User: The target is a protein adenylyltransferase.

Target sequence: MITLEDARRVIREHFDELRKLYGVKDIEIFGSYARNEQRTDSDLDLLVEFEQPVGLLTISMLQVHLSELLGVEVDVVPKNSLRKELWDEVSREAVKV

Starting nanobody sequence: QVQLVESGGGLVQAGGSLRLSCAASGYTSSIKMMGWFRQAPGKEREGVAAMNLSNGRTLYADSVKGRFTISRDKGKNTVYLQMDSLKPEDTATYYCAAFLILGRGSGDIQWGQGTQVTVSS

Structure prediction before any mutation:
Amino acid sequence: MITLEDARRVIREHFDELRKLYGVKDIEIFGSYARNEQRTDSDLDLLVEFEQPVGLLTISMLQVHLSELLGVEVDVVPKNSLRKELWDEVSREAVKV
Amino acid sequence: QVQLVESGGGLVQAGGSLRLSCAASGYTSSIKMMGWFRQAPGKEREGVAAMNLSNGRTLYADSVKGRFTISRDKGKNTVYLQMDSLKPEDTATYYCAAFLILGRGSGDIQWGQGTQVTVSS
Repeated sequence: MITLEDARRVIREHFDELRKLYGVKDIEIFGSYARNEQRTDSDLDLLVEFEQPVGLLTISMLQVHLSELLGVEVDVVPKNSLRKELWDEVSREAVKV
Repeated sequence: QVQLVESGGGLVQAGGSLRLSCAASGYTSSIKMMGWFRQAPGKEREGVAAMNLSNGRTLYADSVKGRFTISRDKGKNTVYLQMDSLKPEDTATYYCAAFLILGRGSGDIQWGQGTQVTVSS
């Protein structure tokens, strides 16, 4: 089971590639990993800002790529798709990569 | 290296059907997803359908859901796009794409040459 800091390190090591392939501008971790409450089967929840709007296929490729790098299931939420009722909660707990 | 060979494009009347094929060859064990993108003149390339090859999950753009079906040959890295109930707005160049994860976790996207689909009203 990886830690928040393990996930941050691996994502940083590959960040230039993620930008090149998927247009990633910024990544934050939220959810159980950000609270250090993750279980073995917990998804790694990422809030991702993109340089340009992206479609579902690009998001799916990013999820698969990060899941392969990290050995955990990754869930990508585009920052501009975050529902407004969740903004305050997610913003308070999100940890910058 | 991975090579993609596309086939099946053409001209069809509205309401008709076409089946696109994309065969991957070369170092295919690295392929994690295969799918289809399309681009109409003056528009940005958009994702149409994709399949995760490790677990079989499929994704579709809302504009084609219920009309298009992505499938694959077992034991081969060939995917198909069955396109039914075609509309003039489906007219585009369709590109096969393969998403690879290489050694040390680096990613790569390989593209086919594209095949034209034209739907006449």

Model: All structures and outcomes here are computed predictions, not measurements.

User: The first design changes the binder by Lys32Tyr + Asn52Phe + Phe99Tyr + Ile109Lys. Lys32 rests on target Val64, which Asn52 grazes. Phe99 contacts target Tyr22, Met61, Val64 and His65, and Ile109 meets target Met61. Gain, loss or no change?

Model: A large predicted gain, so this becomes the parent sequence. The binder shifts: Tyr32 lies against target His65 and hydrogen-bonds to target Glu68, Phe52 covers target Val64, and Tyr99 nestles against target Leu21, Tyr22 and Met61. Lys109 hydrogen-bonds to the backbone of target Leu21, binder Asn55 bonds to Glu68, and binder Phe37 leaves target Leu57. The aromatic rings probably suit this partly hydrophobic helical surface, though no single substitution can take the credit.

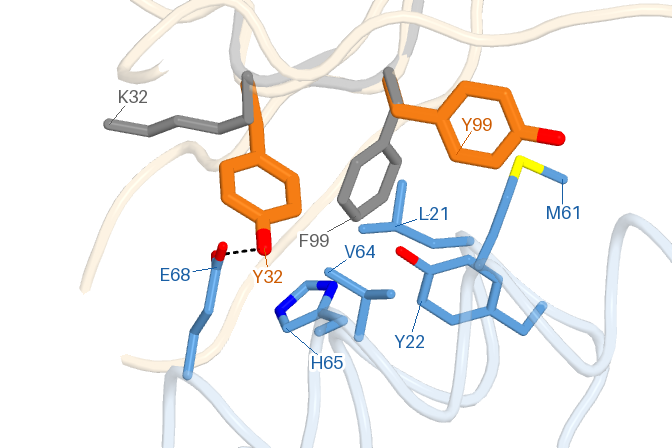
Phe99Tyr and Lys32Tyr near target Tyr22, His65 and Glu68, with the old binder laid onto the new pose, old side chains gray, new ones orange and target residues blue. Dashes in these pictures mark polar contacts in a single prediction; a bond that most other predictions lack is treated as absent in the text.

User: The next design is Phe52Leu + Leu100Val + Ser106His + Gly107Pro. Phe52 covers target Val64, while the others, in CDR3, skim the target helix from Asp16 to Leu21. Is binding preserved, improved or reduced?

Model: Greatly reduced in the prediction, so the parent sequence stays. No reliable pose emerges, leaving the new contacts unknown. Leucine may cover Val64 less well than a ring, and proline may restrict the loop.

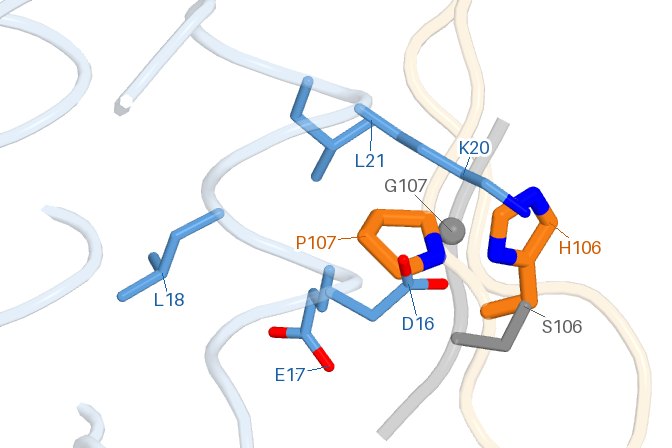
Gly107Pro and Ser106His, overlaid on the parent pose near target Glu17, Lys20 and Leu21.

User: If the binder carried Leu100Phe + Arg104Gly + Gly107Ala, would binding get stronger? Leu100 brushes target Leu21, Arg104 has no lasting contact, and Gly107 skims target Glu17, Lys20 and Leu21.

Model: No, it is predicted to weaken sharply, with no dependable pose. Such faint original contacts do not explain the loss. These residues may instead support the shape of CDR3.

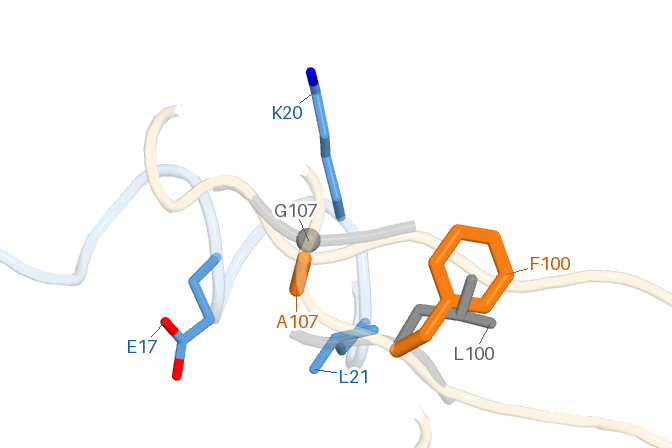
Gly107Ala and Leu100Phe, overlaid on the parent pose beside target Glu17, Lys20 and Leu21.

User: Gain, loss or no change from Met34Val + Ile101Leu + Ser106Asp + Asp108Glu? Met34 has no stable target contact, and Ile101 presses on target Glu17 and His65. Ser106 grazes target Asp16, Glu17 and Lys20, and Asp108 brushes target Leu21.

Model: A predicted gain, and all four substitutions enter the parent sequence. Asp106 forms a salt bridge with target Lys20. Leu101 makes only light contact, Val34 and Glu108 add no new contacts, and binder Lys109 loses its hydrogen bond. Pairing opposite charges plausibly outweighs those losses, although Ser106Asp is not tested alone.

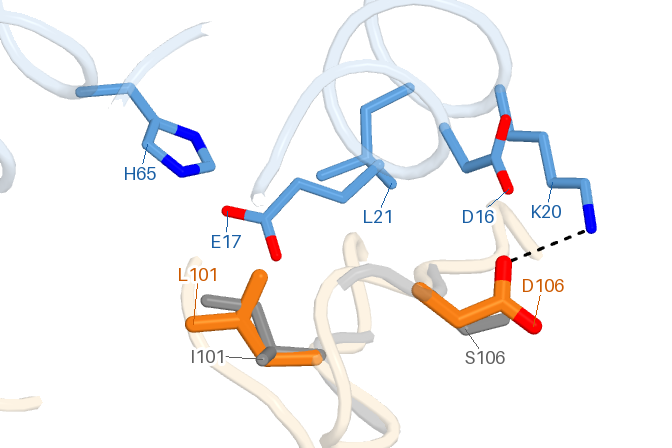
Ile101Leu and Ser106Asp with target Asp16, Glu17, Lys20, Leu21 and His65.

User: Consider Tyr32Phe + Phe52Met + Tyr99Arg + Gly107Asp. Tyr32 engages target His65 and Glu68, Phe52 covers target Val64, Tyr99 meets target Leu21, Tyr22 and Met61, and Gly107 lies near target Glu17. Is binding preserved, improved or reduced?

Model: Predicted binding is much reduced, and the binder's placement is uncertain. Phenylalanine lacks the hydroxyl that bonds to Glu68, while arginine brings charge to a largely hydrophobic patch. Either could contribute.

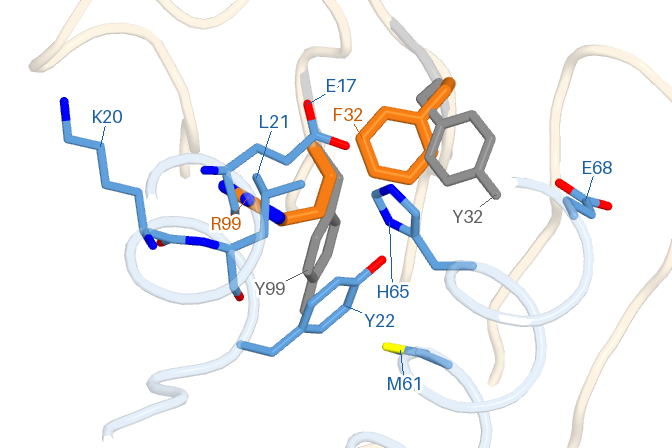
Tyr99Arg and Tyr32Phe, overlaid on the parent pose near target Tyr22, Met61, His65 and Glu68.

User: Would Leu59Ile + Leu100Phe + Gly105Ser + Lys109Asn strengthen binding? Leu59 sits against target Ser60, Met61 and Val64. Gly105 shares a backbone-to-backbone hydrogen bond with target Glu17, and Leu100 and Lys109 graze target Leu21.

Model: No, it is expected to weaken greatly, and the pose is unresolved. Isoleucine branches closer to the backbone and may fit less well, while serine could disturb the loop's bond to Glu17.

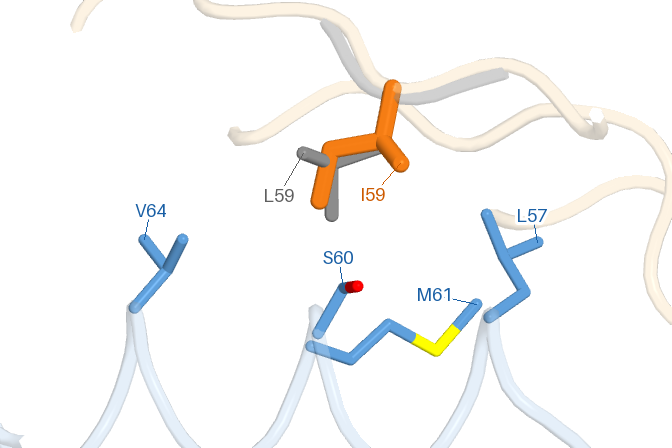
Leu59Ile, overlaid on the parent pose beside target Leu57, Ser60, Met61 and Val64.

User: Take Ala50Leu + Phe52Tyr + Leu101Arg + Glu108Asp. In CDR2, Ala50 contacts target Met61 and Phe52 target Val64. Leu101 and Glu108 both brush target Leu21. Gain, loss or no change?

Model: A large predicted loss, without a trustworthy pose. Leucine may crowd Met61, or the added hydroxyl may sit poorly near Val64, but these effects cannot be separated.

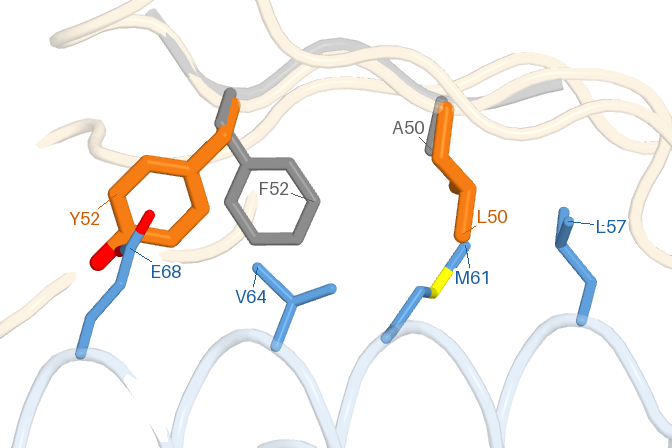
Phe52Tyr and Ala50Leu, overlaid on the parent pose near target Met61 and Val64.

User: Is binding preserved, improved or reduced following Met33Ala + Asn55Ser + Arg57Lys? Met33 leans on target Tyr22 and Met61, Asn55 hydrogen-bonds to target Glu68, and binder Arg57 rests on target Val64.

Model: Improved in the prediction, making this the parent sequence. Ser55 keeps the Glu68 bond, Lys57 stays on Val64, and Ala33 only grazes Met61. Binder Asp106 now sits near target Asp16, a like charge. These contacts do not readily explain the gain. Perhaps smaller side chains let their neighbors settle, since binder Phe52 now also reaches Met61.

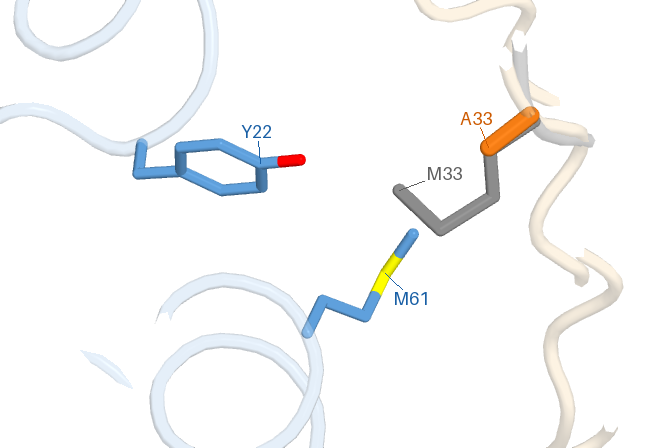
Met33Ala beside target Tyr22 and Met61.

User: If the binder carried Tyr32Trp + Phe52Trp + Leu59Ile + Tyr99Trp, would binding get stronger? Tyr32 engages target His65 and Glu68, Phe52 and Leu59 share target Met61 and Val64, and Tyr99 meets target Leu21, Tyr22 and Met61.

Model: No, modelled binding is far weaker. Trp52 and Trp99 keep the same partners, but Trp32 retains only His65, and Ile59 moves to target Leu57. Binder Ser55 also loses Glu68, and binder Lys57 leaves Val64. The bulkier rings may displace the loops enough to break the bonds to Glu68.

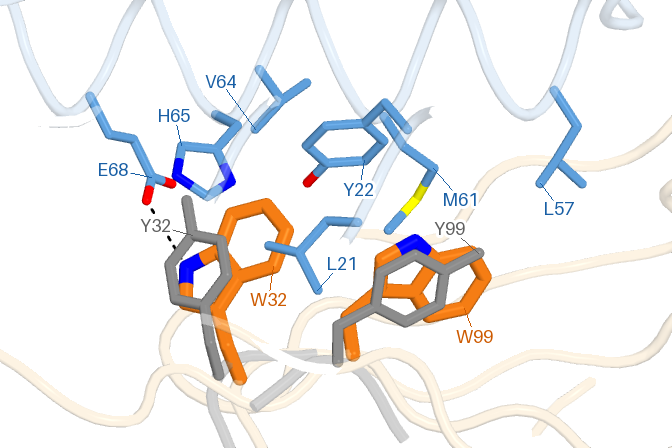
Tyr99Trp and Tyr32Trp with target Leu21, Tyr22, Met61, His65 and Glu68.

User: Gain, loss or no change from Tyr32Pro + Leu100Val + Gly107Leu + Glu108Tyr? Tyr32 holds target His65 and Glu68, while the others lightly touch target Leu21.

Model: A heavy computed loss, with no settled pose. Proline offers neither tyrosine's aromatic face nor its hydroxyl, and could bend CDR1. The CDR3 substitutions may add to the cost.

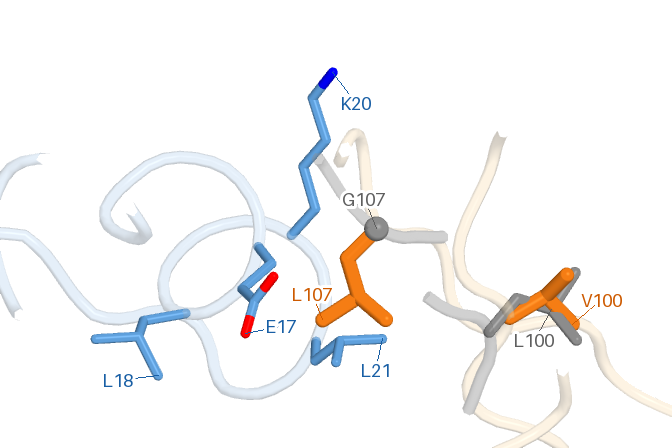
Gly107Leu and Leu100Val, overlaid on the parent pose near target Glu17, Lys20 and Leu21.

User: Next is Ser55Leu + Tyr99Leu + Leu100Gly + Lys109Leu. Ser55 bonds to target Glu68, Tyr99 lies against target Leu21, Tyr22 and Met61, and the others skim Leu21. Is binding preserved, improved or reduced?

Model: Sharply reduced, by prediction, and the new contacts are uncertain. Leucine's side chain cannot hydrogen-bond at position 55 and offers less surface at 99, so both regions probably suffer.

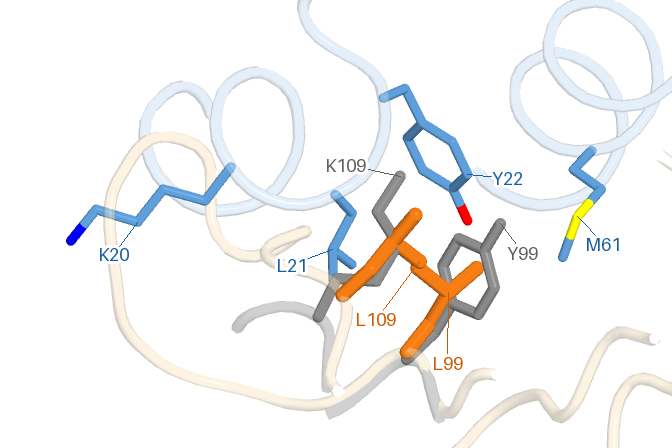
Tyr99Leu and Lys109Leu, overlaid on the parent pose beside target Lys20, Leu21, Tyr22 and Met61.

User: Would binding get stronger with Phe52Tyr + Leu59Ile + Tyr99Phe + Gly107Arg? Phe52, Leu59 and Tyr99 surround target Met61, and Gly107 skims target Glu17, Lys20 and Leu21.

Model: No, it is predicted to be much weaker, with no reliable placement. Three substitutions look conservative, but small mismatches may accumulate. Arginine in place of glycine also adds bulk and positive charge near Lys20.

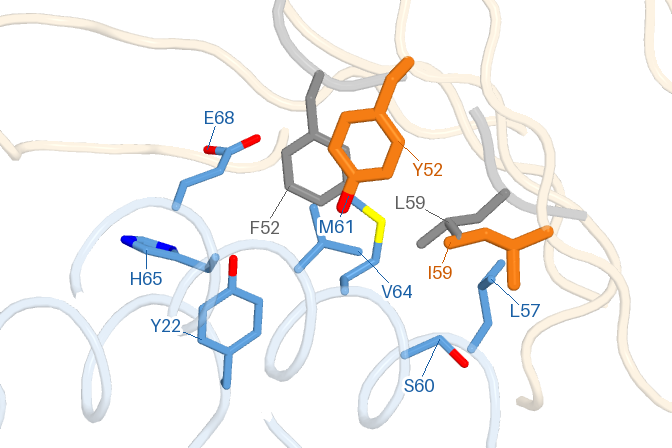
Phe52Tyr and Leu59Ile with target Leu57, Ser60, Met61 and Val64.

User: Consider Phe52Ile + Tyr99Phe + Gly107Phe. Phe52 covers target Met61 and Val64, Tyr99 meets target Leu21, Tyr22 and Met61, and Gly107 grazes Leu21. Gain, loss or no change?

Model: A large modelled loss, and the pose is unclear. Isoleucine may be a poor replacement for a flat ring, and CDR3 may lack room for phenylalanine at 107. The value of Tyr99's hydroxyl remains unknown.

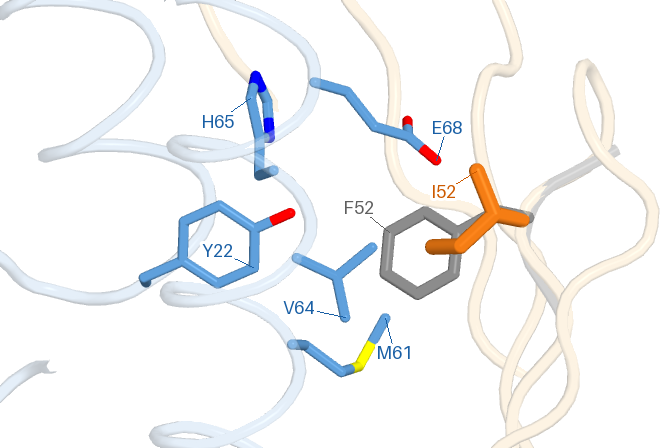
Phe52Ile, overlaid on the parent pose near target Tyr22, Met61 and Val64.

User: Is binding preserved, improved or reduced following Phe52Ile + Ser55His + Gly107Arg + Lys109Val? Phe52 rests on target Met61 and Val64, Ser55 bonds to target Glu68, and the others brush target Lys20 and Leu21.

Model: Greatly reduced in the prediction, with no dependable contacts to inspect. This design again replaces both Phe52 and Gly107, suggesting that at least one matters, though the other substitutions may contribute.

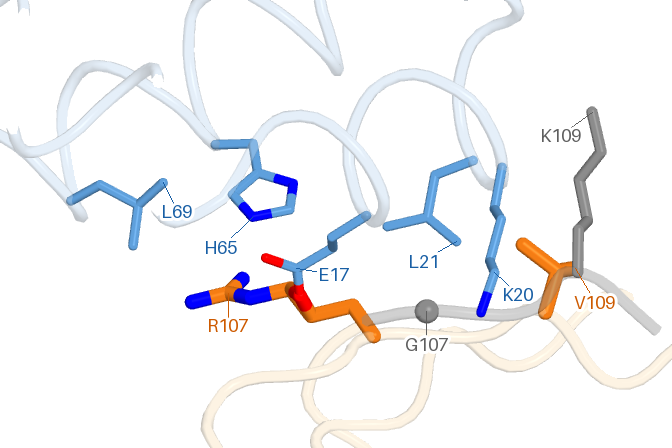
Gly107Arg and Lys109Val with target Glu17, Lys20, Leu21 and His65.

User: If the binder carried Tyr32His + Phe52Ser + Leu59Val + Lys109Leu, would binding get stronger? Tyr32 engages target His65 and Glu68, Phe52 and Leu59 cover target Met61 and Val64, and Lys109 grazes target Lys20 and Leu21.

Model: No, expected binding drops steeply, and the binder has no clear placement. Shrinking positions 52 and 59 together probably leaves the hydrophobic patch poorly covered, and histidine may not reach Glu68.

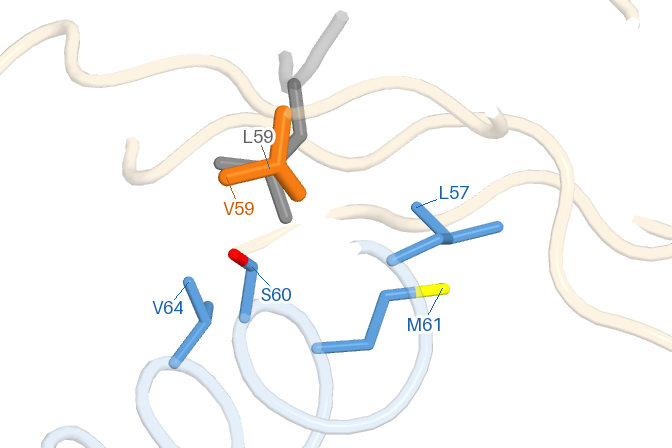
Leu59Val beside target Leu57, Ser60, Met61 and Val64.

User: Take Phe52Ile + Ser55Asn + Lys57Phe + Glu108His. Binder Phe52 and Lys57 share target Val64, Ser55 bonds to target Glu68, and Glu108 brushes target Leu21. Gain, loss or no change?

Model: A large predicted loss, with the pose undetermined. Asn55 bonds to Glu68 in earlier parent sequences, so it is a less likely cause than the altered packing around Val64.

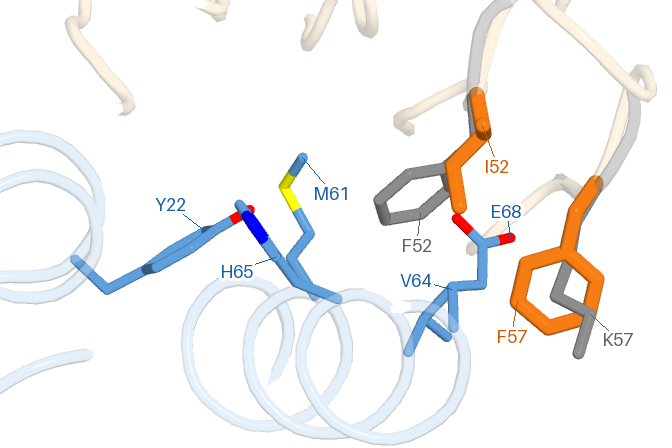
Phe52Ile and Lys57Phe, overlaid on the parent pose near target Met61, Val64 and Glu68.

User: Is binding preserved, improved or reduced following Phe52Trp + Leu59Tyr + Leu101His + Glu108Trp? Phe52 and Leu59 lie on target Met61 and Val64, while Leu101 and Glu108 skim target Leu21.

Model: Computed binding is much reduced, and no reliable pose emerges. Larger side chains at 52 and 59 may overcrowd the surface they share.

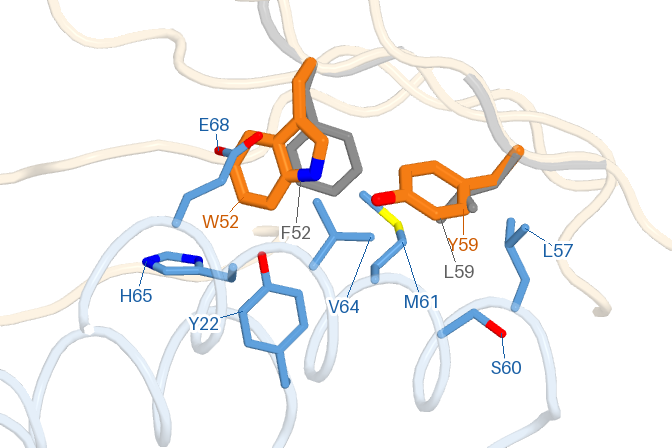
Leu59Tyr and Phe52Trp, overlaid on the parent pose beside target Ser60, Met61 and Val64.

User: Which design is best overall?

Model: The eighth, which is predicted to bind far better than the start and has a confidently modelled interface. It carries Lys32Tyr + Met33Ala + Met34Val + Asn52Phe + Asn55Ser + Arg57Lys + Phe99Tyr + Ile101Leu + Ser106Asp + Asp108Glu + Ile109Lys.

Its sequence: QVQLVESGGGLVQAGGSLRLSCAASGYTSSIYAVGWFRQAPGKEREGVAAMFLSSGKTLYADSVKGRFTISRDKGKNTVYLQMDSLKPEDTATYYCAAYLLLGRGDGEKQWGQGTQVTVSS

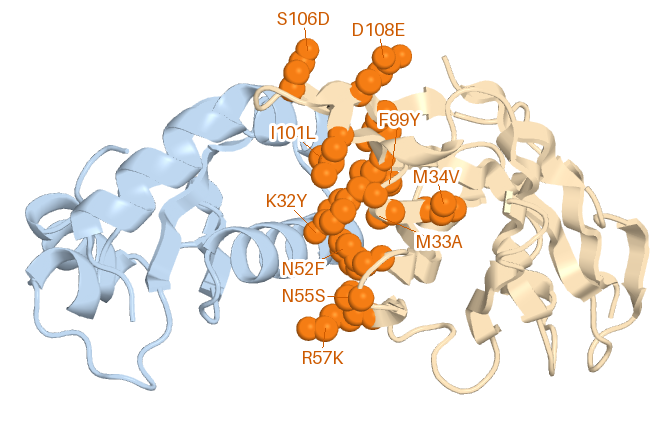
The whole final complex, with the target pale blue, the binder pale orange and side chains that differ from the start as orange spheres.

User: What does this target want from a binder?

Model: The predictions favor a closely fitted hydrophobic center with polar edges. Binder Ala50, Phe52, Leu59 and Lys57 together cover target Met61 and Val64, while binder Tyr99 spans target Leu21, Tyr22 and Met61. At one edge, binder Tyr32 lies on target His65 and joins binder Ser55 in hydrogen-bonding to target Glu68. At the other, binder Gly105 bonds to the backbone of target Glu17, and an acidic residue at binder position 106 pairs with target Lys20.

Because substitutions come in groups, rules for single positions remain inferences. The predictions favor keeping phenylalanine at binder position 52, tyrosine at 32 and 99, leucine at 59 and 100, and glycine at 107. They argue against oversized rings or lost coverage in the center, removing the hydrogen-bond donors facing target Glu68, and assuming that a CDR3 residue is free to change because its contact is light.